# Reading a minibinder's interface with ribosomal protein uS4

A methionine, flexible and nonpolar, lies at the centre of a largely helical, lysine-rich site on small ribosomal subunit protein uS4 from Candidatus Woesearchaeota. What should a 67-residue minibinder offer such a surface?

Target sequence: MGDPRKQRKKYNTPRHPWEAERIKEERELMKEYGLKNKKEVWKMNSMLKHIKKQTKDLISRRGTPKAEEDEKMFLAKLAKLNLINAGAKIEDVLDLHIKDVLERRLQTQMIRKGLAKTIKQARQFIVHGHVMVNGKKIDVPSYIVSSKEENTIEFSPKSALADEEHPERSNKQVVQEEAKDKEGGEE

Starting binder: PSELFKRFWDLSLLYMQYGGRKRYIRRAAREIYGYSERQFQRVWRYFERALEGPEKFDRIAEELFNQ

Structure prediction before any mutation:
Amino acid sequence: MGDPRKQRKKYNTPRHPWEAERIKEERELMKEYGLKNKKEVWKMNSMLKHIKKQTKDLISRRGTPKAEEDEKMFLAKLAKLNLINAGAKIEDVLDLHIKDVLERRLQTQMIRKGLAKTIKQARQFIVHGHVMVNGKKIDVPSYIVSSKEENTIEFSPKSALADEEHPERSNKQVVQEEAKDKEGGEE
Amino acid sequence: PSELFKRFWDLSLLYMQYGGRKRYIRRAAREIYGYSERQFQRVWRYFERALEGPEKFDRIAEELFNQ
Repeated sequence: MGDPRKQRKKYNTPRHPWEAERIKEERELMKEYGLKNKKEVWKMNSMLKHIKKQTKDLISRRGTPKAEEDEKMFLAKLAKLNLINAGAKIEDVLDLHIKDVLERRLQTQMIRKGLAKTIKQARQFIVHGHVMVNGKKIDVPSYIVSSKEENTIEFSPKSALADEEHPERSNKQVVQEEAKDKEGGEE
Repeated sequence: PSELFKRFWDLSLLYMQYGGRKRYIRRAAREIYGYSERQFQRVWRYFERALEGPEKFDRIAEELFNQ
């Protein structure tokens, strides 16, 4: 049973109560990425839909100097906001999915880098001003982190969380990981 | 596409980056894109209405695109 294009649905508008699969997918997405409500999902889907619509329009108008200039400006804006890599092609925008954007969120990256144990904890660390990206404090959980910024995520030196032994960082999960390294590096 | 649509589009990009925080979006619009406060407030009114629901978002985006 292939996944039909059944739902040619406006992906930003659930129209049928019987589309349980789409509702389930939204719930799983919200749980995985710590989204507070369905409004965050439909807003992001609506914005991506119109980003892709403009992309298709630009592709269809290729062949004029104005269209080429508009394409350059469009790609530059997306790259400046870390939505695509520098040097990406306009066609790469069509491959963006909501999960790709959600993975780039600072809140998500805190989990991937082991700086927080839960997505809710990551949100609290960020909104309370404990997190720095590339030397600058960022208190927006949805801040989109580029590939170059991923390894610059750290706690503010003025925050108690800069101490790896802090109770909120140093739980049973961390002790298990540290115990493994500790046997090798206790000296 | 109209200038208003280009600004609506810019706000959509900033909204995704800053998670709906108007204060940060306003600052970024000024510092990154050079908007005046009047330009920002004008487009923000459309954007706020668009954020009321997905069908309204589509209608407003389409309306501005076709201006």

Nothing here is measured in a lab: every structure and every outcome is a computed prediction. Mutations are always in the binder, and each mutant is built on and compared with the baseline, the best design so far.

## Lys22→Tyr/Glu62→Asp

Lys22, on helix 2, has no lasting target contact, while Glu62, on helix 4, forms a salt bridge with target Lys53. With these mutations, is binding tightened or loosened?

Prediction: Tightened, by the look of it, and this becomes the baseline. Asp62 keeps the bridge and Tyr22 stays uninvolved. Binder Lys6, Trp9 and Phe65 gain contacts with target Asp70, Lys77 and Lys53, respectively. The binder may sit better, though neither mutation can be credited alone.

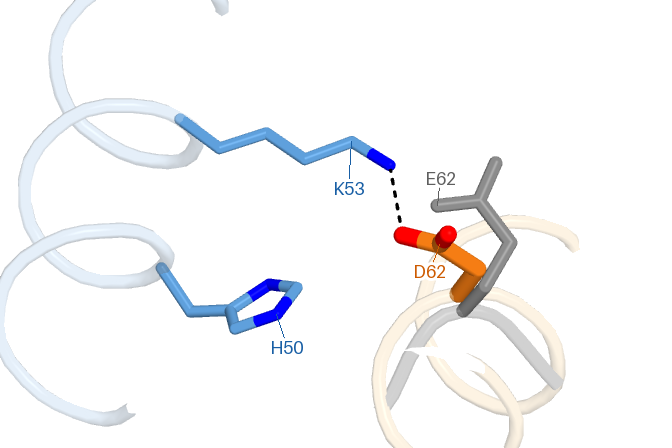
Glu62→Asp beside target His50 and Lys53, with the old side chain gray, the new one orange and target residues blue. Only one of the repeated predictions is pictured each time, with dashes for its possible hydrogen bonds; some don't hold up in repeat predictions, and the text doesn't count them.

## Lys6→Asp/Arg21→Trp

Lys6, on helix 1, pairs with target Asp70 near Lys66. Loop residue Arg21 pairs with target Asp139 and rests on Val140. Does this mutant favour or disfavour binding?

Prediction: It strongly disfavours binding. Trp21 still meets target Val140, but both salt bridges vanish. An acid near target Asp70, or a bulky ring in the loop, may unsettle the fit.

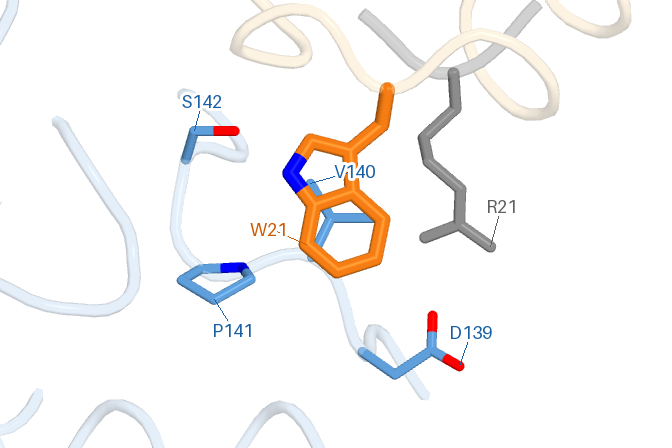
Arg21→Trp with target Asp139, Val140, Pro141 and Ser142.

## Trp9→Phe/Asp62→Glu

Trp9, on helix 1, lies against target Ile51, Phe74, Lys77 and Leu78, and Asp62 pairs with target Lys53. Which binds more strongly, mutant or baseline?

Prediction: Neither; they look equivalent, so the baseline stays. Phe9 touches target Ile51, Gln54 and Phe74, while the salt bridges from binder positions 6 and 62 lapse. Apparently neither those bridges nor the full tryptophan ring is essential.

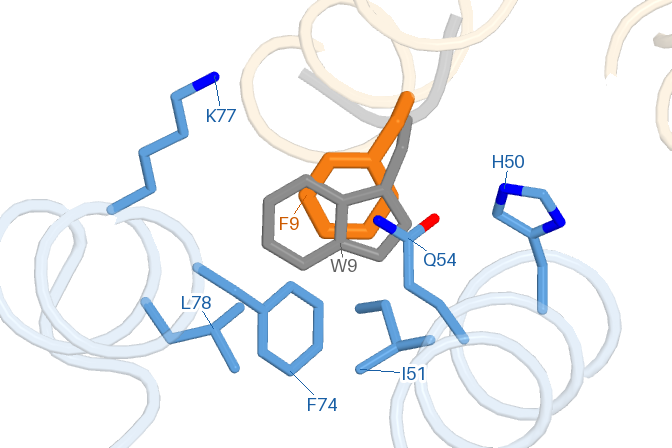
Trp9→Phe among target Ile51, Gln54, Phe74, Lys77 and Leu78.

## Phe57→Leu/Asp62→Asn

Phe57, on helix 4, nestles among target Trp42, Ser46, Met47 and His50. Further along, Asp62 bridges to target Lys53. Is this mutant an upgrade?

Prediction: No, a large downgrade. Leu57 only grazes target Met47, and Asn62 hardly reaches target Lys53. Since the previous mutant loses that bridge harmlessly, the missing aromatic ring is the likelier cause.

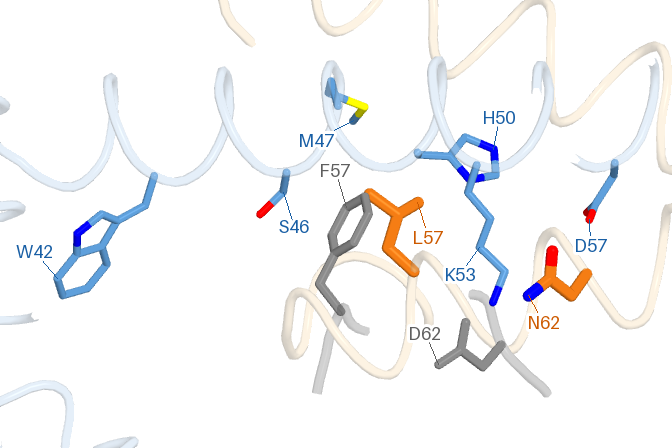
Phe57→Leu/Asp62→Asn with target Trp42, Ser46, Met47, His50 and Lys53.

## Ala50→Ile/Glu52→Ile

Ala50 and Glu52, both on helix 3, just brush target Trp42. Do two isoleucines render the binder less effective?

Prediction: Yes, far less effective. The mutant cannot be placed reliably on the target, so no contacts explain the result. Branched side chains might disturb the end of this helix.

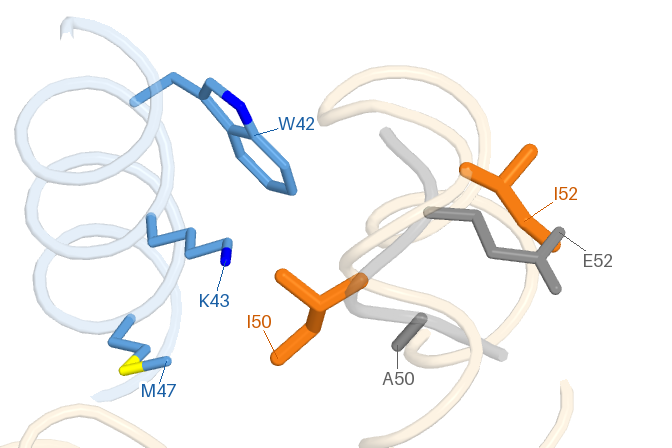
Ala50→Ile/Glu52→Ile laid onto the baseline's pose, near target Trp42, Lys43 and Met47.

## Asp10→Gln/Gly53→Val

Asp10, on helix 1, forms a salt bridge with target Lys77, and loop residue Gly53 skims target Trp42. Would these mutations hurt how the binder sticks?

Prediction: Yes, they are expected to hurt badly. Neither new residue holds a target contact, and binder Trp9 and Leu13 lose some packing. The missing charge could be responsible, as could valine restricting a turn that glycine makes easily.

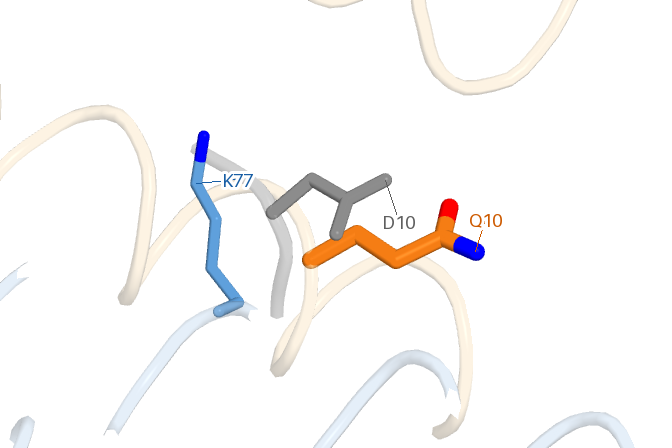
Asp10→Gln beside target Lys77.

## Phe5→Tyr/Tyr15→Gln

On helix 1, Phe5 lightly touches target Gln54, while Tyr15 lies against target Met47 and Lys43, hydrogen-bonding to the latter. Is binding tightened or loosened in this mutant?

Prediction: Much loosened, it seems. Tyr5 remains marginal, and Gln15 keeps only target Met47. Glutamine probably lacks the reach and flat surface with which tyrosine holds target Lys43, although the two mutations are not separated.

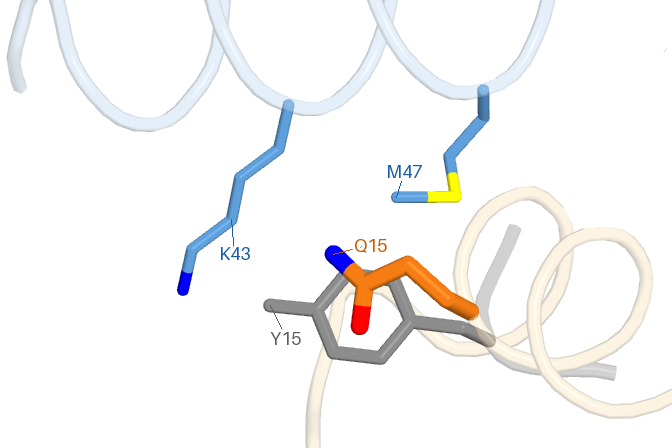
Tyr15→Gln with target Lys43 and Met47.

## Pro54→Glu/Phe65→Arg

At opposite ends of helix 4, Pro54 rests on target Trp42 and Phe65 on target Lys53 and Asp57. Does putting charges here favour or disfavour binding?

Prediction: It disfavours binding heavily. Glu54 adds a hydrogen bond to target Trp42 and a bridge to target Lys49, but Arg65 scarcely meets its neighbours. Lost packing, there and at binder Ser12 and Leu51, plausibly outweighs the polar gains.

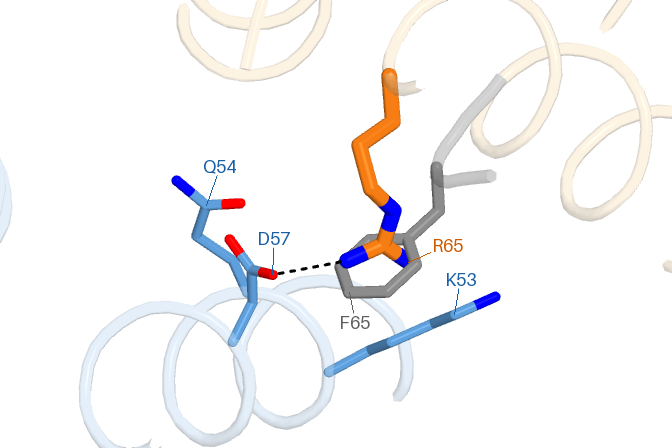
Phe65→Arg with target Lys53, Gln54 and Asp57.

## Leu13→Phe/Gln17→Glu

On helix 1, Leu13 contacts target Lys77, Leu78 and Leu81. Gln17 touches target Leu81 and Ile144, sharing a backbone hydrogen bond with the latter. Which ranks higher, mutant or baseline?

Prediction: The baseline should bind far more strongly. Phe13 adds target Ile51 and Phe74, and Glu17 pairs with target Lys80 but leaves Ile144. Crowding by the ring or loss of the backbone bond may cost more than the new contacts repay.

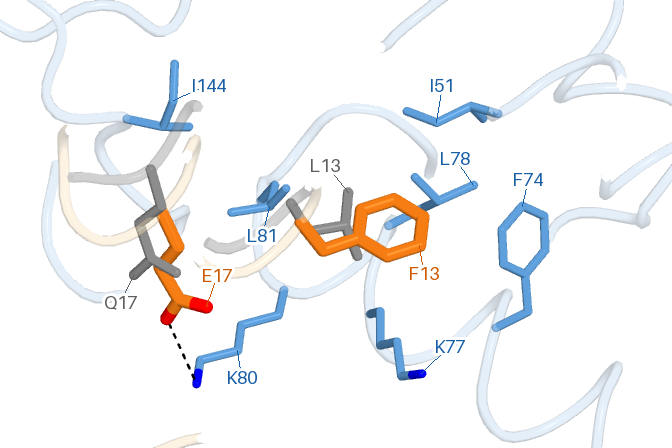
Leu13→Phe/Gln17→Glu among target Ile51, Phe74, Lys80, Leu81 and Ile144.

## Lys6→Arg/Trp9→Val

Lys6 bridges to target Asp70, and Trp9 spans target Ile51, Phe74, Lys77 and Leu78. Is arginine plus valine an upgrade?

Prediction: Yes, an upgrade, and the new baseline. Arg6 keeps the bridge, Val9 touches target Ile51 and Gln54, and binder Phe5 reaches target His50. A smaller residue at 9 may let helix 1 settle, though arginine could contribute too.

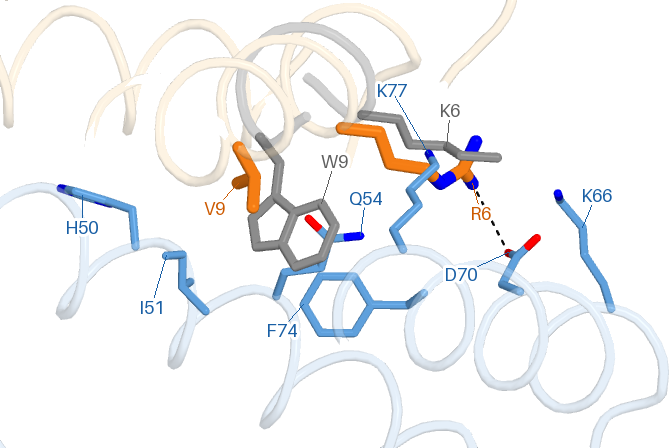
Lys6→Arg/Trp9→Val with target Ile51, Gln54, Lys66, Asp70, Phe74 and Lys77.

## Val9→Ile/Ile32→Glu

Val9 sits on target Ile51 and Gln54, while Ile32, on helix 2, only grazes target Lys80. Do these mutations make the binder less effective?

Prediction: No, more effective, and both are carried forward. Ile9 adds target His50, which binder Phe5 releases, and Glu32 forms a salt bridge with target Lys80. Fuller packing, complementary charge or both could explain the gain.

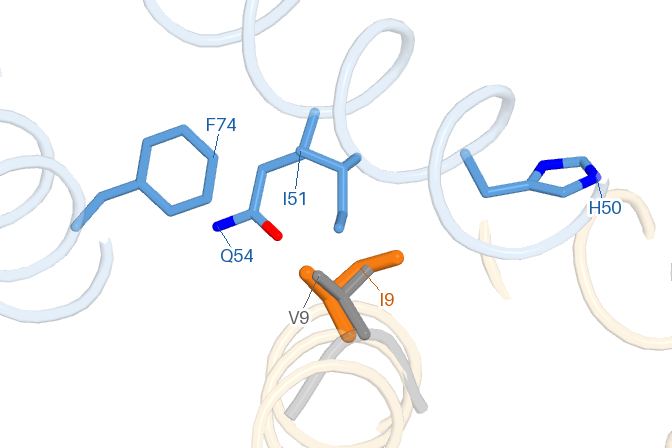
Val9→Ile among target His50, Ile51, Gln54 and Phe74.

## Pro1→Gln/Arg27→Glu

Pro1, at the chain's tip, leans on target Asp57, and Arg27, on helix 2, has no regular target partner. Would replacing them hurt binding?

Prediction: No, likely no real effect, and the baseline stands. Gln1 brushes target Asp57 and Arg61, while Glu27 remains unengaged. Both positions seem peripheral.

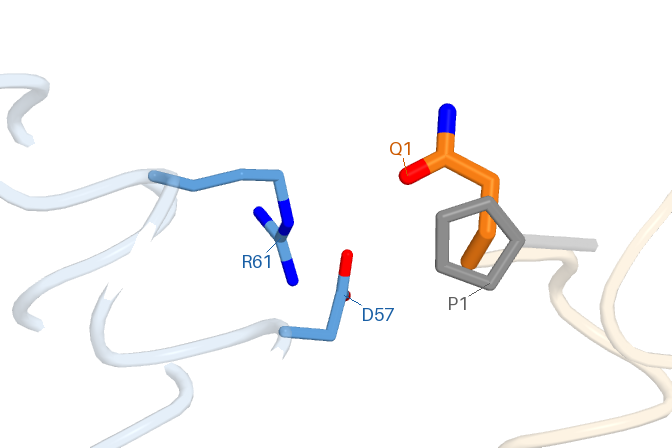
Pro1→Gln beside target Asp57 and Arg61.

## Arg21→Lys/Pro54→Glu

Arg21 engages target Asp139 and Val140, and Pro54 lies against target Trp42. Does this mutant tighten or loosen binding?

Prediction: Seemingly neither, so it is not kept. Lys21 retains target Val140 but loses the bridge, while Glu54 retains target Trp42 and pairs with target Arg22. The changes may cancel, or both may matter little. Tolerance of Glu54 here also points to Phe65→Arg as the cause of the earlier drop.

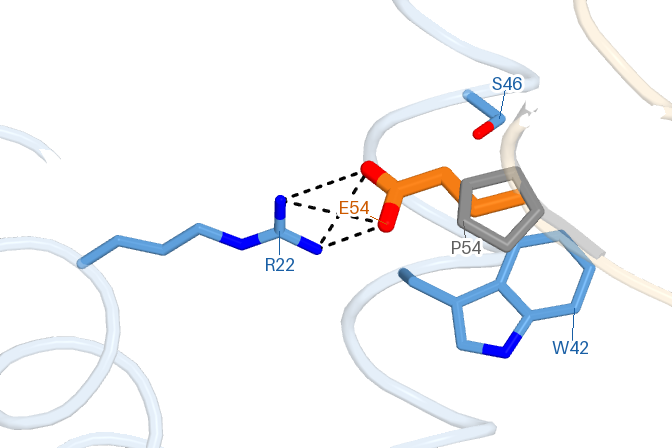
Pro54→Glu with target Arg22, Trp42 and Ser46.

## Ser12→Ile/Asp62→Tyr

Ser12, on helix 1, touches target Met47, and Asp62 pairs with target Lys53. Do larger side chains here favour or disfavour binding?

Prediction: They do neither, and the baseline holds. Ile12 covers target Met47 and Ile51, and Tyr62 lies along target His50 and Lys53. Binder Ile9 and Tyr15 each give up some packing, so contact seems merely redistributed.

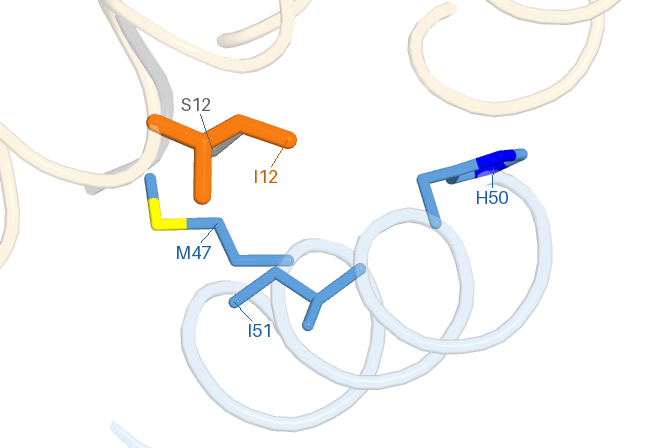
Ser12→Ile with target Met47, His50 and Ile51.

## Ile9→Tyr/Phe65→Tyr

Ile9 fits against target His50, Ile51 and Gln54, and Phe65 against target Lys53 and Asp57. Which binds more strongly, the double tyrosine mutant or the baseline?

Prediction: The baseline, by a wide margin. Tyr9 hydrogen-bonds to target His50's backbone, and Tyr65 to target Asp57 while leaving Lys53. Binder Met16, Phe57 and Asp58 also lose packing, suggesting that accommodating the tyrosines shifts the wider interface.

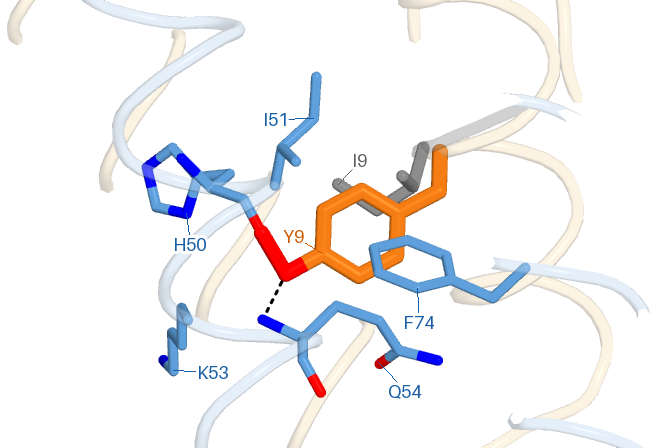
Ile9→Tyr among target His50, Ile51, Lys53, Gln54 and Phe74.

## Tyr15→Leu/Phe57→Ile

Tyr15 holds target Lys43 and Met47, while Phe57 meets target Trp42, Ser46, Met47 and His50. Is this aliphatic pair an upgrade?

Prediction: No, a steep downgrade. Leu15 keeps only target Met47, and Ile57 only target Met47 and His50. As in the earlier mutants at these positions, smaller side chains seem unable to cover what the rings do.

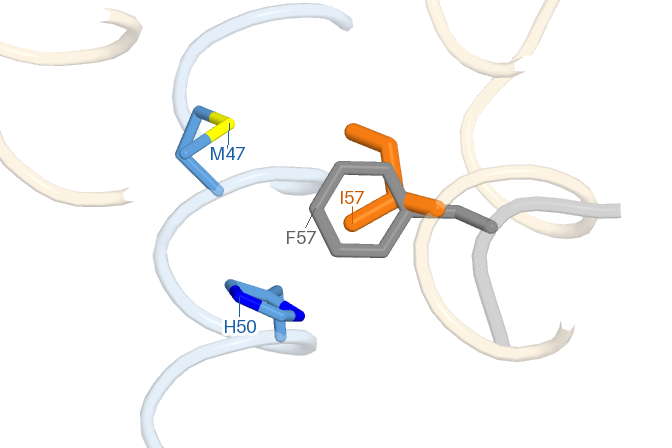
Phe57→Ile with target Met47 and His50, the baseline binder laid onto the mutant's pose.

## What does this target want from a binder?

The best design is the Val9→Ile/Ile32→Glu mutant, which ranks far above the start and has a confidently predicted interface. Relative to the start, it carries Lys6→Arg/Trp9→Ile/Lys22→Tyr/Ile32→Glu/Glu62→Asp.

Final binder: PSELFRRFIDLSLLYMQYGGRYRYIRRAAREEYGYSERQFQRVWRYFERALEGPEKFDRIADELFNQ

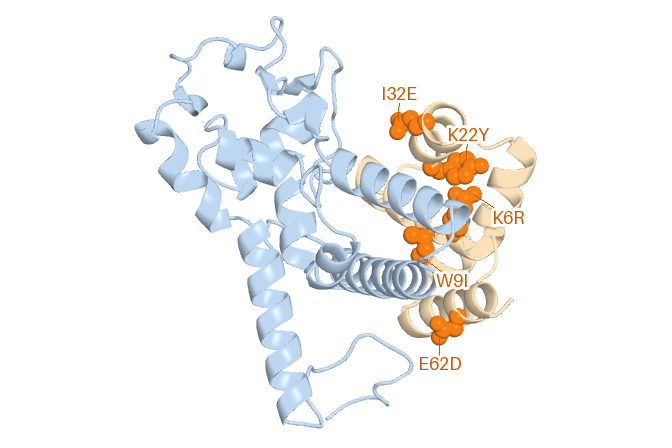
The whole final complex, target pale blue and binder pale orange, with side chains that differ from the start as orange spheres.

Binder helices 1 and 4 carry most of the interface. Because mutations come in pairs, preferences at single positions are inferences. The predictions favour aromatic rings around target Met47, with binder Tyr15 reaching target Lys43 and binder Phe57 spanning target Trp42 to His50, plus binder Phe65 against target Lys53 and Asp57. They favour a compact aliphatic residue at binder position 9, facing target Ile51, and keeping binder Leu13 and Gln17, the latter with its backbone bond to target Ile144. Acids at binder positions 10 and 32 suit target Lys77 and Lys80, whereas binder positions 1, 12, 27 and 62 look more forgiving.

The predictions weigh against removing those rings, adding bulk around binder positions 50 to 53, and combining binder Asp6 with Trp21. They also discourage buying new hydrogen bonds or salt bridges at the price of established packing.